The nanobody covered a surface where helix meets loop on a zinc finger DksA/TraR C4-type domain-containing protein from an unclassified Helicobacter. The site took in the end of a lysine-rich helix, the loop that follows it, and part of the helix at the target's N-terminus. All structures and changes in binding described here were computational predictions, and none was confirmed by measurement.

Target sequence: MRHLEILKLGDVLNERLKHLEGISLAQTRHIKELNGQDIRDNADAVFLRSQIRLETSVLEKYHTEISEIKNSLKKIETKIYGVCEMCDDDISIERLRLKPHAKYCTSCRTIYEDHKSKEEL

Starting nanobody, numbered sequentially along the chain rather than by an antibody scheme: QVQLVESGGGLVQAGGSLRLSCAASESSISDYAAGWFRQAPGPEREFVATITADGDETYYRNSVKGRFTISRDNAKNTVYLQMNNMKPEDTAVYYCAAWDPSRPSIDDEDDYWGQGTQVTVSS

In silico complex, binder last:
Amino acid sequence: MRHLEILKLGDVLNERLKHLEGISLAQTRHIKELNGQDIRDNADAVFLRSQIRLETSVLEKYHTEISEIKNSLKKIETKIYGVCEMCDDDISIERLRLKPHAKYCTSCRTIYEDHKSKEEL
Amino acid sequence: QVQLVESGGGLVQAGGSLRLSCAASESSISDYAAGWFRQAPGPEREFVATITADGDETYYRNSVKGRFTISRDNAKNTVYLQMNNMKPEDTAVYYCAAWDPSRPSIDDEDDYWGQGTQVTVSS
Repeated sequence: MRHLEILKLGDVLNERLKHLEGISLAQTRHIKELNGQDIRDNADAVFLRSQIRLETSVLEKYHTEISEIKNSLKKIETKIYGVCEMCDDDISIERLRLKPHAKYCTSCRTIYEDHKSKEEL
Repeated sequence: QVQLVESGGGLVQAGGSLRLSCAASESSISDYAAGWFRQAPGPEREFVATITADGDETYYRNSVKGRFTISRDNAKNTVYLQMNNMKPEDTAVYYCAAWDPSRPSIDDEDDYWGQGTQVTVSS
């Protein structure tokens, strides 16, 4: 039961990965095209730099999600997907459907978020 | 087709060390992910450590991190578990397993398991 649901999530993650890799590659090429444009006046230069900055930020978000998916797929391959990294208990299937890259079960996530908030203050 | 045989178990005092070996025969396990699992009385069999086929990624149960090290030598067709600073709660039957990471397993039918080796940690 749980094993089957994890394999179904793996299929969804693989399809998502293929999609993200495709759009990431296309966006990388577009940013290179923008960087290669001939700058003719100051207004064009300001607009172009702003566009490159925006598209680079979006690309970084794609790369972050790609990394998370690859890590989760590796966990599935090594039979550790859905194991809480703090307490070693199983993360619920319901939680993994909503947050496929969750590292912690709900209670351990609360502890992690509390600790992170204190460090940021 | 793949047969796994664990060795290296036994009795050890708390704080001591053991090294488990899992020798594969009949076929190579170099394309298989592998791992160590354990079963104490009462609880279900639990994950201890796993390693990718090429050995580039290792994963550990949180309670054994820093104490146990999984490794493999594909030329010797063998997977190892170095267990240091052992504790009484590590007492269990330890099982070696190997499986094809590229094929989904609906249950354990496609996985290869050894017979298990007893590890006992006395205080």

At the start, the binder's CDR2 lay over target K74, T78 and I80, while its framework residues R61, N62 and S63 met the target loop at M86 and D88. CDR3 reached from target E77 and K79 across to H3, L4 and L7. Every substitution was made in the binder and judged against the baseline, the best design up to that point.

## Trial 1: D111V

In CDR3, D111 formed a salt bridge with target K79, and it was replaced by valine. The substitution was predicted to destabilize the complex. No reliable binding mode emerged, perhaps because a short hydrocarbon side chain gave up the charge pairing without reaching far enough to offer the lysine anything else.

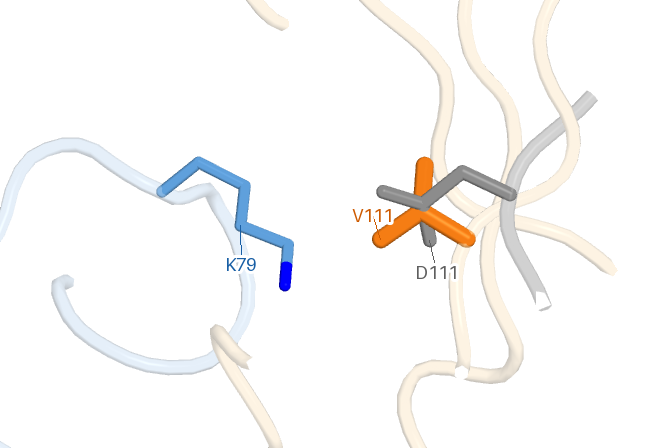
D111V is shown beside target K79, with the old side chain gray, the new one orange and target residues blue. Only one of the repeated predictions is pictured each time, with dashes for its possible hydrogen bonds; only those that persist from model to model count as bonds in the text.

## Trial 2: T50I

T50, in CDR2, rested against target T78 and hydrogen-bonded to its backbone. With isoleucine in its place, the nanobody was expected to be a weaker binder. The model could not place it with confidence. Isoleucine lacks the hydroxyl and adds bulk, and either difference may have mattered.

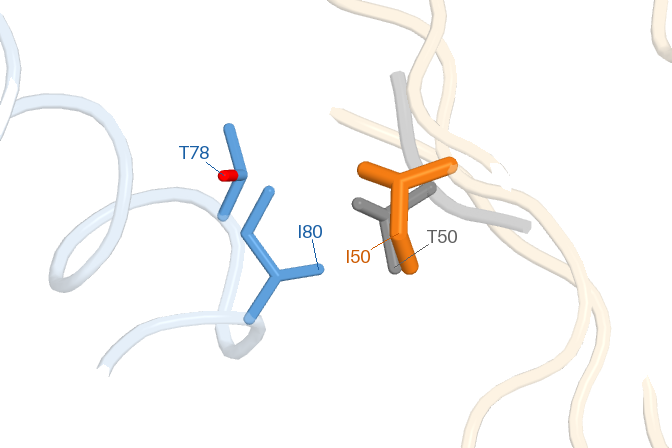
T50I is shown with target T78 and I80.

## Trial 3: T50Q

The same threonine, with its hydrogen bond to the target's T78 backbone, was next changed to glutamine. This variant underperformed in silico, and its position on the target was uncertain. Glutamine can form hydrogen bonds, but its long, flexible side chain probably suited this close approach less well than a compact, branched one.

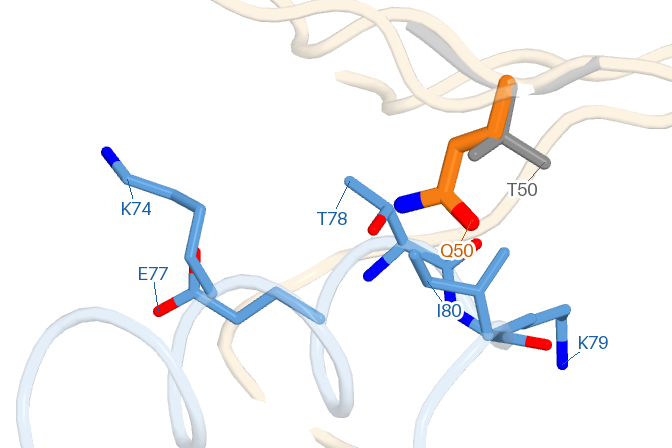
T50Q, laid onto the earlier design's pose, is shown with target K74 and E77 through I80.

## Trial 4: W99Y and D111Q

Two CDR3 residues changed together. W99, which lay against target T78 and K79 and hydrogen-bonded to the backbone of E77, became tyrosine, and D111, the salt-bridge partner of K79, became glutamine. By the model, the variant was less likely to bind. It had no dependable pose. A smaller ring and a lost charge could both have loosened the hold around K79, but their effects could not be separated.

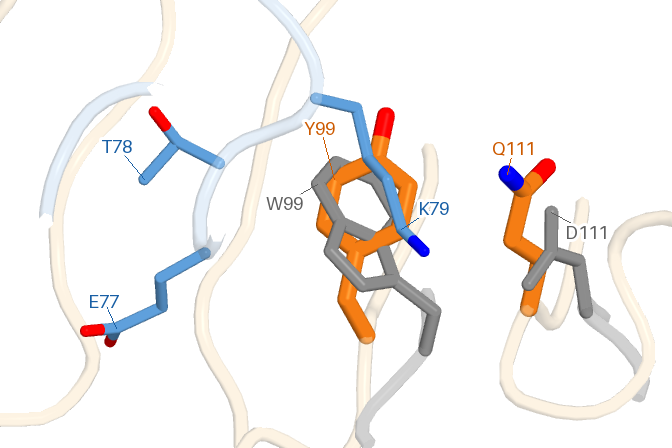
W99Y and D111Q are shown with target E77, T78 and K79.

## Trial 5: T52A and I106Q

T52 in CDR2, which touched target K74, became alanine, while I106 in CDR3, which touched target L4, became glutamine. The pair performed about as well as the baseline in silico and was not kept. A52 only grazed K74 and T78, and Q106 hydrogen-bonded to target H3 through its own backbone. Either the original side chains contributed little, or losses and gains cancelled.

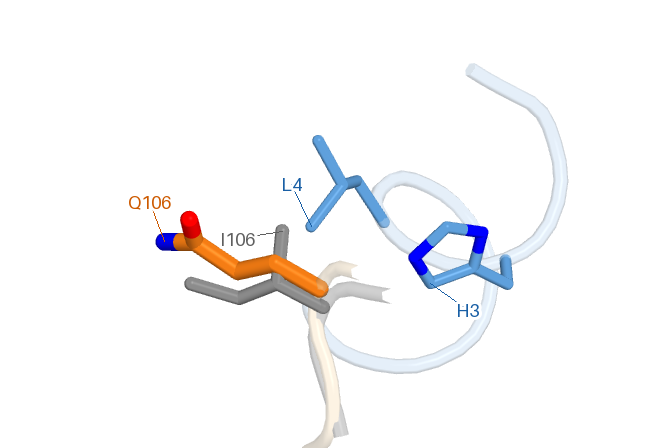
I106Q is shown with target H3 and L4.

## Trial 6: T50I and S105Y

Isoleucine again replaced T50, the hydrogen-bond partner of target T78, and tyrosine replaced CDR3 residue S105, whose backbone bonded to target H3. Predicted binding was essentially unchanged, so the baseline stayed.

I50 retained contact with T78 without the hydrogen bond, and Y105 spread along target L7, G10 and N14. Elsewhere, binder E57 traded its packing against K74 for a salt bridge, and R61 gained a hydrogen bond to the backbone of target D88. Since T50I alone had lowered predicted binding, the tyrosine apparently compensated, possibly by covering more of the target.

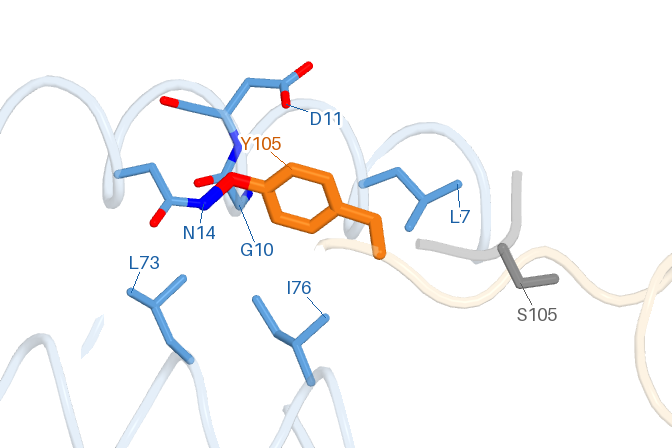
S105Y is shown with target L7, G10, D11, N14, L73 and I76, with the old binder laid onto the new pose.

## Trial 7: D56S and Y59T

Within CDR2, D56 had only marginal contact with target K74, whereas Y59 lay across K74, T78 and I80. They became serine and threonine, respectively. Together the substitutions were predicted to destabilize the complex, and no clear docking geometry resulted. Loss of the broad aromatic ring was the more plausible cause, although removing an acid near a lysine may also have contributed.

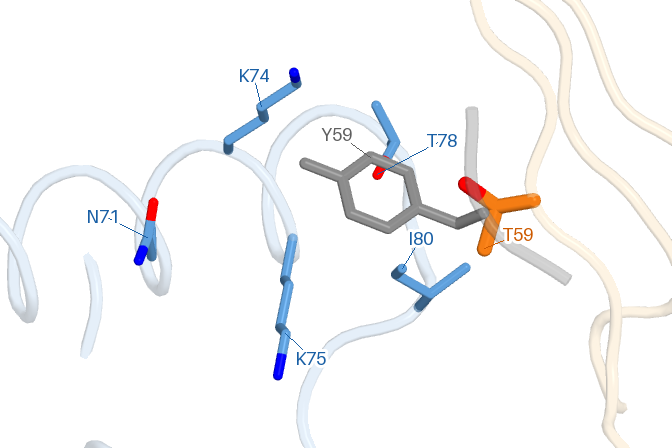
Y59T is shown with target N71, K74, K75, T78 and I80.

## Trial 8: E57Y

E57, also in CDR2, leaned against target K74 and was exchanged for tyrosine. The resulting nanobody was expected to be a stronger binder and became the baseline.

Y57 lay against the same lysine, so the partner had not changed. Lysine carries a long hydrocarbon stem beneath its charge, and a flat ring may have covered that stem better than glutamate, which had formed no salt bridge in the starting design.

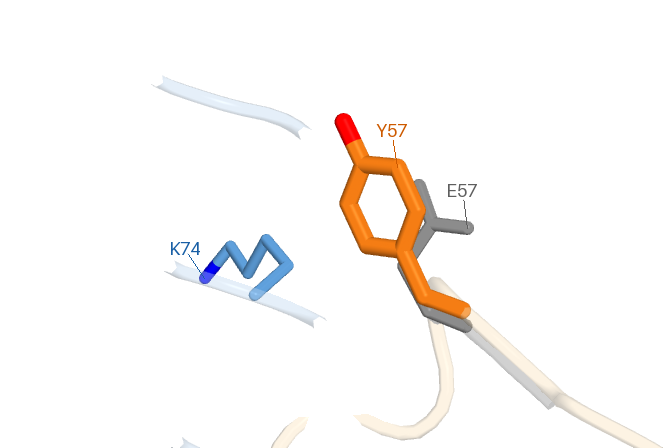
E57Y is shown with target K74.

## Trial 9: Y59D and P104I

Y59, now touching target K75, T78 and I80, became aspartate, and CDR3 residue P104, which rested on target L7, became isoleucine. The variant underperformed badly in silico and could not be reliably positioned. Aspartate would bring a charge near the nonpolar I80 while removing the ring, and losing proline could make CDR3 more flexible. Either might account for the decline.

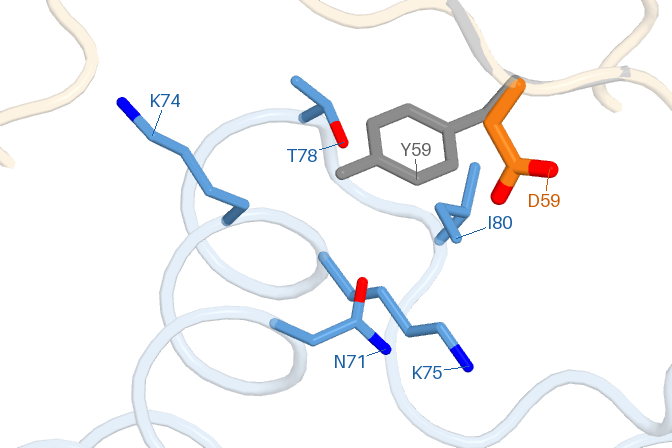
Y59D, laid onto the earlier design's pose, is shown with target N71, K74, K75, T78 and I80.

## Trial 10: W99E

Glutamate alone replaced W99, the residue covering target T78 and K79 and bonding to the E77 backbone. The model judged this nanobody far less likely to bind and found no convincing pose. Although K79 might seem to invite an acid, glutamate has neither the broad face of an indole nor its hydrogen-bond donor. It would also put a negative charge near target E77.

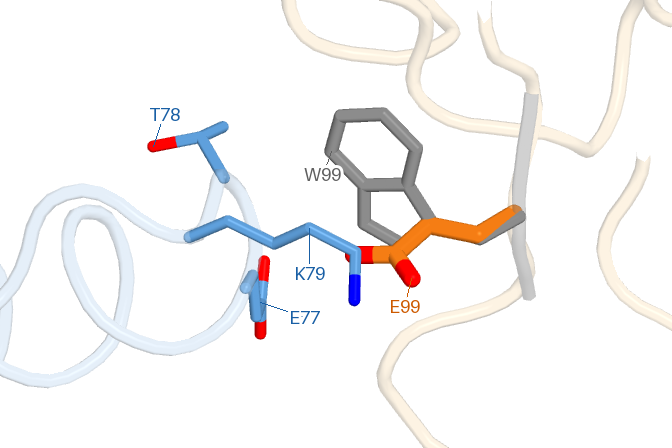
W99E, laid onto the earlier design's pose, is shown with target E77, T78 and K79.

## Trial 11: I106V

I106, in contact with target H3 and L4 in this baseline, was shortened to valine. The predicted stability of the complex hardly moved, and the substitution was not retained. V106 touched target L7 instead. As with the earlier glutamine, this suggested that the interface did not depend on isoleucine's particular fit.

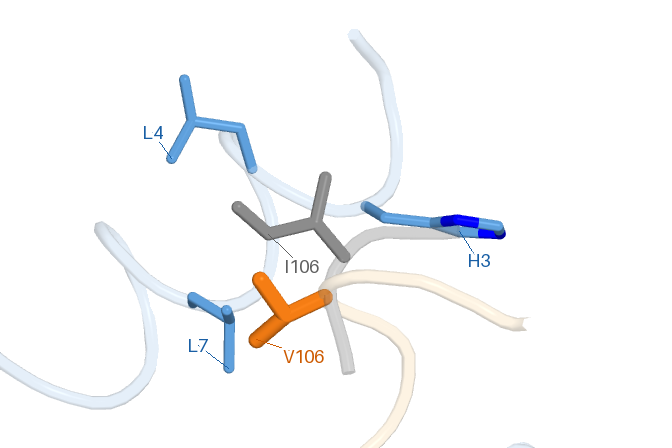
I106V is shown with target H3, L4 and L7.

## Trial 12: Y59F and I106Y

Phenylalanine replaced Y59 over target K75, T78 and I80, and tyrosine replaced I106 beside target H3 and L4. This pair outperformed the baseline in silico, and both substitutions were carried forward.

F59 kept the tyrosine's partners and also reached N71 and K74, while Y106 lay against H3. Binder N62 gained contact with target E85 and M86, T50 shifted its hydrogen bond from the backbone of T78 to the side chain, and P104 lost touch with L7. The ring at 59 evidently needed no hydroxyl and may have settled closer to the helix without one, though neither substitution was tested alone.

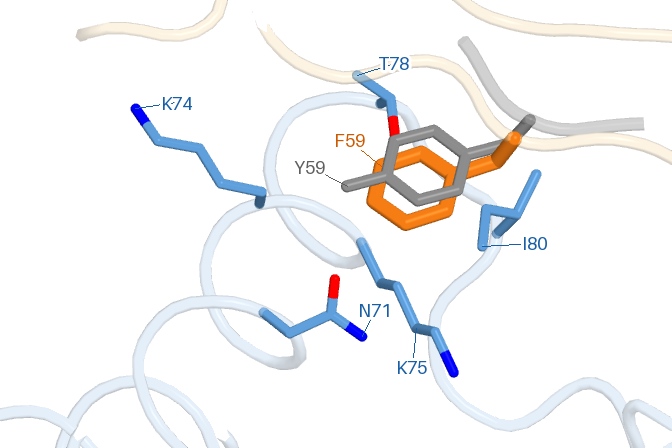
Y59F is shown with target N71, K74, K75, T78 and I80.

## Trial 13: T50V and D111I

T50, hydrogen-bonded to target T78, became valine, and D111, paired with target K79, became isoleucine. The combination was predicted to stabilize the complex and became the new baseline.

V50 nestled against T78 and I80, and I111 lay against K79. Binder D108 also lost a salt bridge to K79, while F47 lost contact with target V83 and F59 with T78. Nonpolar contact seemed able to replace the polar interactions when the shapes fitted. Valine is close to threonine in size, unlike the isoleucine and glutamine tried at 50, and isoleucine reaches farther than the valine tried at 111. The baseline had changed since those trials, however, and the gain could not be assigned to either substitution.

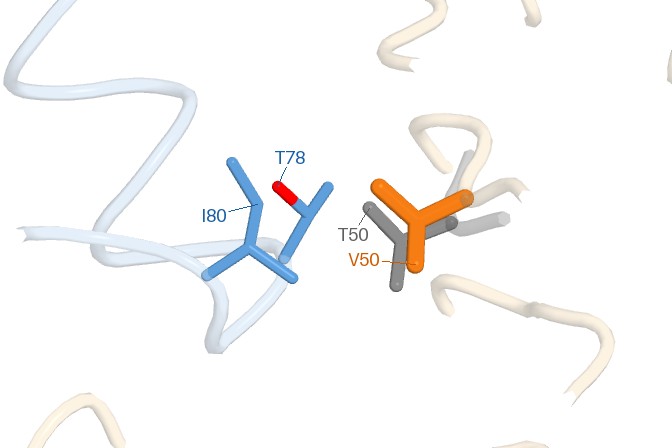
T50V is shown with target T78 and I80.

## Trial 14: I51F and S105V

I51 in CDR2 scarcely reached target T78, and S105 now only brushed target H3. They were changed to phenylalanine and valine, respectively. A weaker binder was expected from this pair.

F51 remained peripheral, while V105 touched target I76 and made a backbone hydrogen bond to H3. Binder F47 regained V83, but Y106 lost a contact it had acquired with K79. These contacts did not clearly explain the decline.

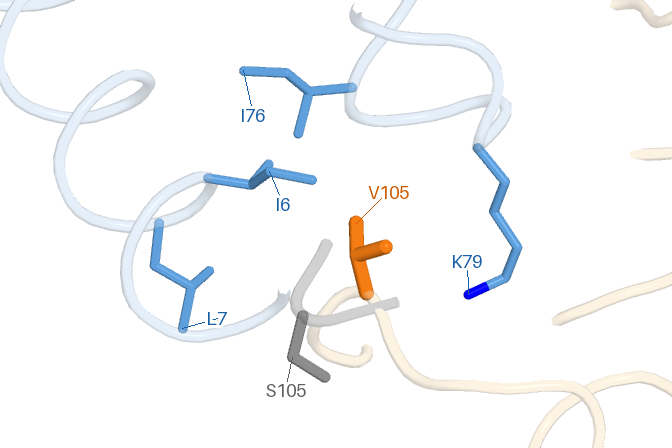
S105V is shown with target I6, L7, I76 and K79.

## Trial 15: I51Y and W99A

Tyrosine replaced I51, at the fringe of target T78, and alanine replaced W99, still bonded to the E77 backbone and lying over T78 and K79. The substitutions were predicted to destabilize the complex severely, leaving no credible pose. Removal of the indole was the likely main cause, in keeping with W99E, but both variants with an aromatic residue at 51 had also lost ground.

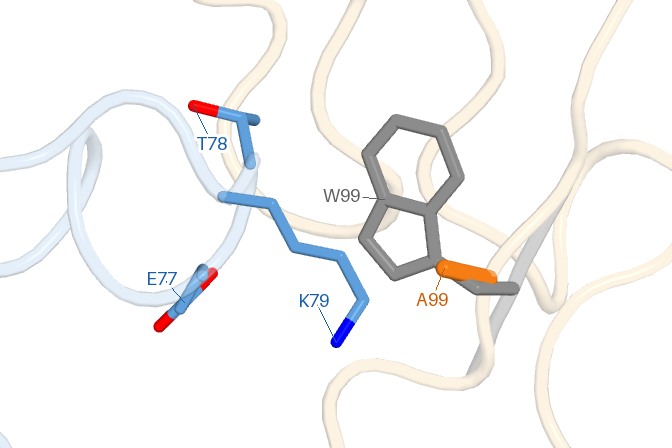
W99A, laid onto the earlier design's pose, is shown with target E77, T78 and K79.

## Trial 16: Y106V

Y106 by now touched target H3, I6 and K79 and hydrogen-bonded to the backbone of Y81. It was reduced to valine. By the model, the variant was about as likely to bind as the baseline, which was retained. V106 made only glancing contact with H3 and K79, so the tyrosine's extensive contacts apparently added little. This hinted that Y59F had mattered more in trial 12.

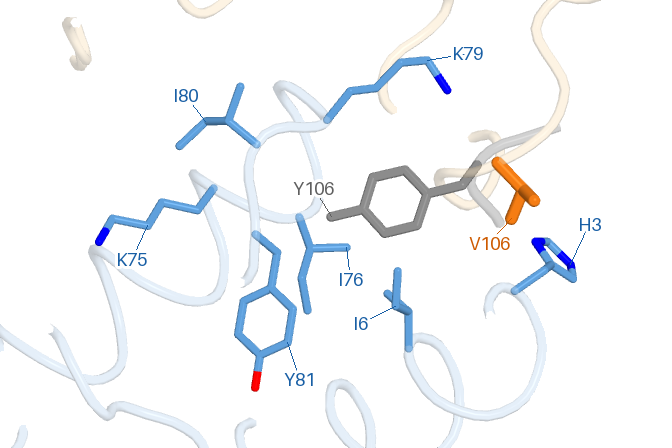
Y106V is shown with target H3, I6, K75, I76, K79, I80 and Y81.

## The resulting design

The best design came from trial 13 and carried T50V, E57Y, Y59F, I106Y and D111I. It far outperformed the starting nanobody in silico, although its interface was predicted with only moderate confidence.

Final nanobody: QVQLVESGGGLVQAGGSLRLSCAASESSISDYAAGWFRQAPGPEREFVAVITADGDYTFYRNSVKGRFTISRDNAKNTVYLQMNNMKPEDTAVYYCAAWDPSRPSYDDEDIYWGQGTQVTVSS

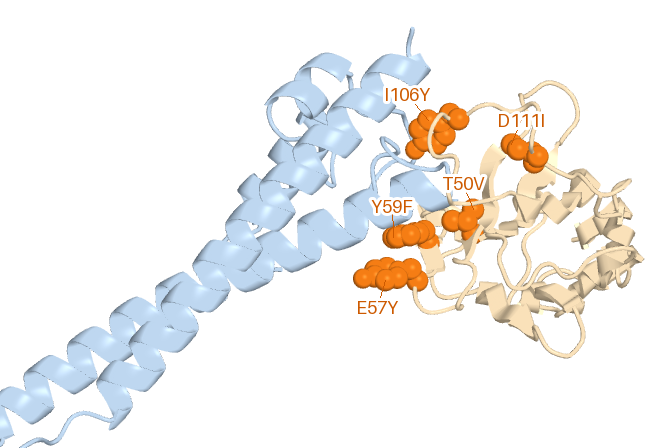
The whole final complex is shown with the target pale blue, the binder pale orange and the side chains that differ from the start as orange spheres.

## What the target asked of a binder

The predictions favored aromatic and nonpolar cover for the target's helix end and the beginning of its loop. That meant tryptophan at binder position 99, bonding to the E77 backbone and covering T78 and K79, with tyrosine at 57 against K74 and phenylalanine at 59 across N71, K74, K75 and I80. Compact valine at 50, over T78 and I80, and isoleucine at 111, against K79, were favored as a pair. Position 106 tolerated varied side chains. The polar contacts of binder R61, N62 and S63 with target M86 and D88 persisted, but those positions were never varied.

The predictions argued against replacing W99 or lengthening residue 50 on its own. Less firmly, because the evidence came from paired substitutions, they disfavored small polar residues at 59 and aromatic ones at 51. Despite the site's lysines, the preferred design met K74 and K79 with fitted rings and hydrocarbon where the starting nanobody had offered acids.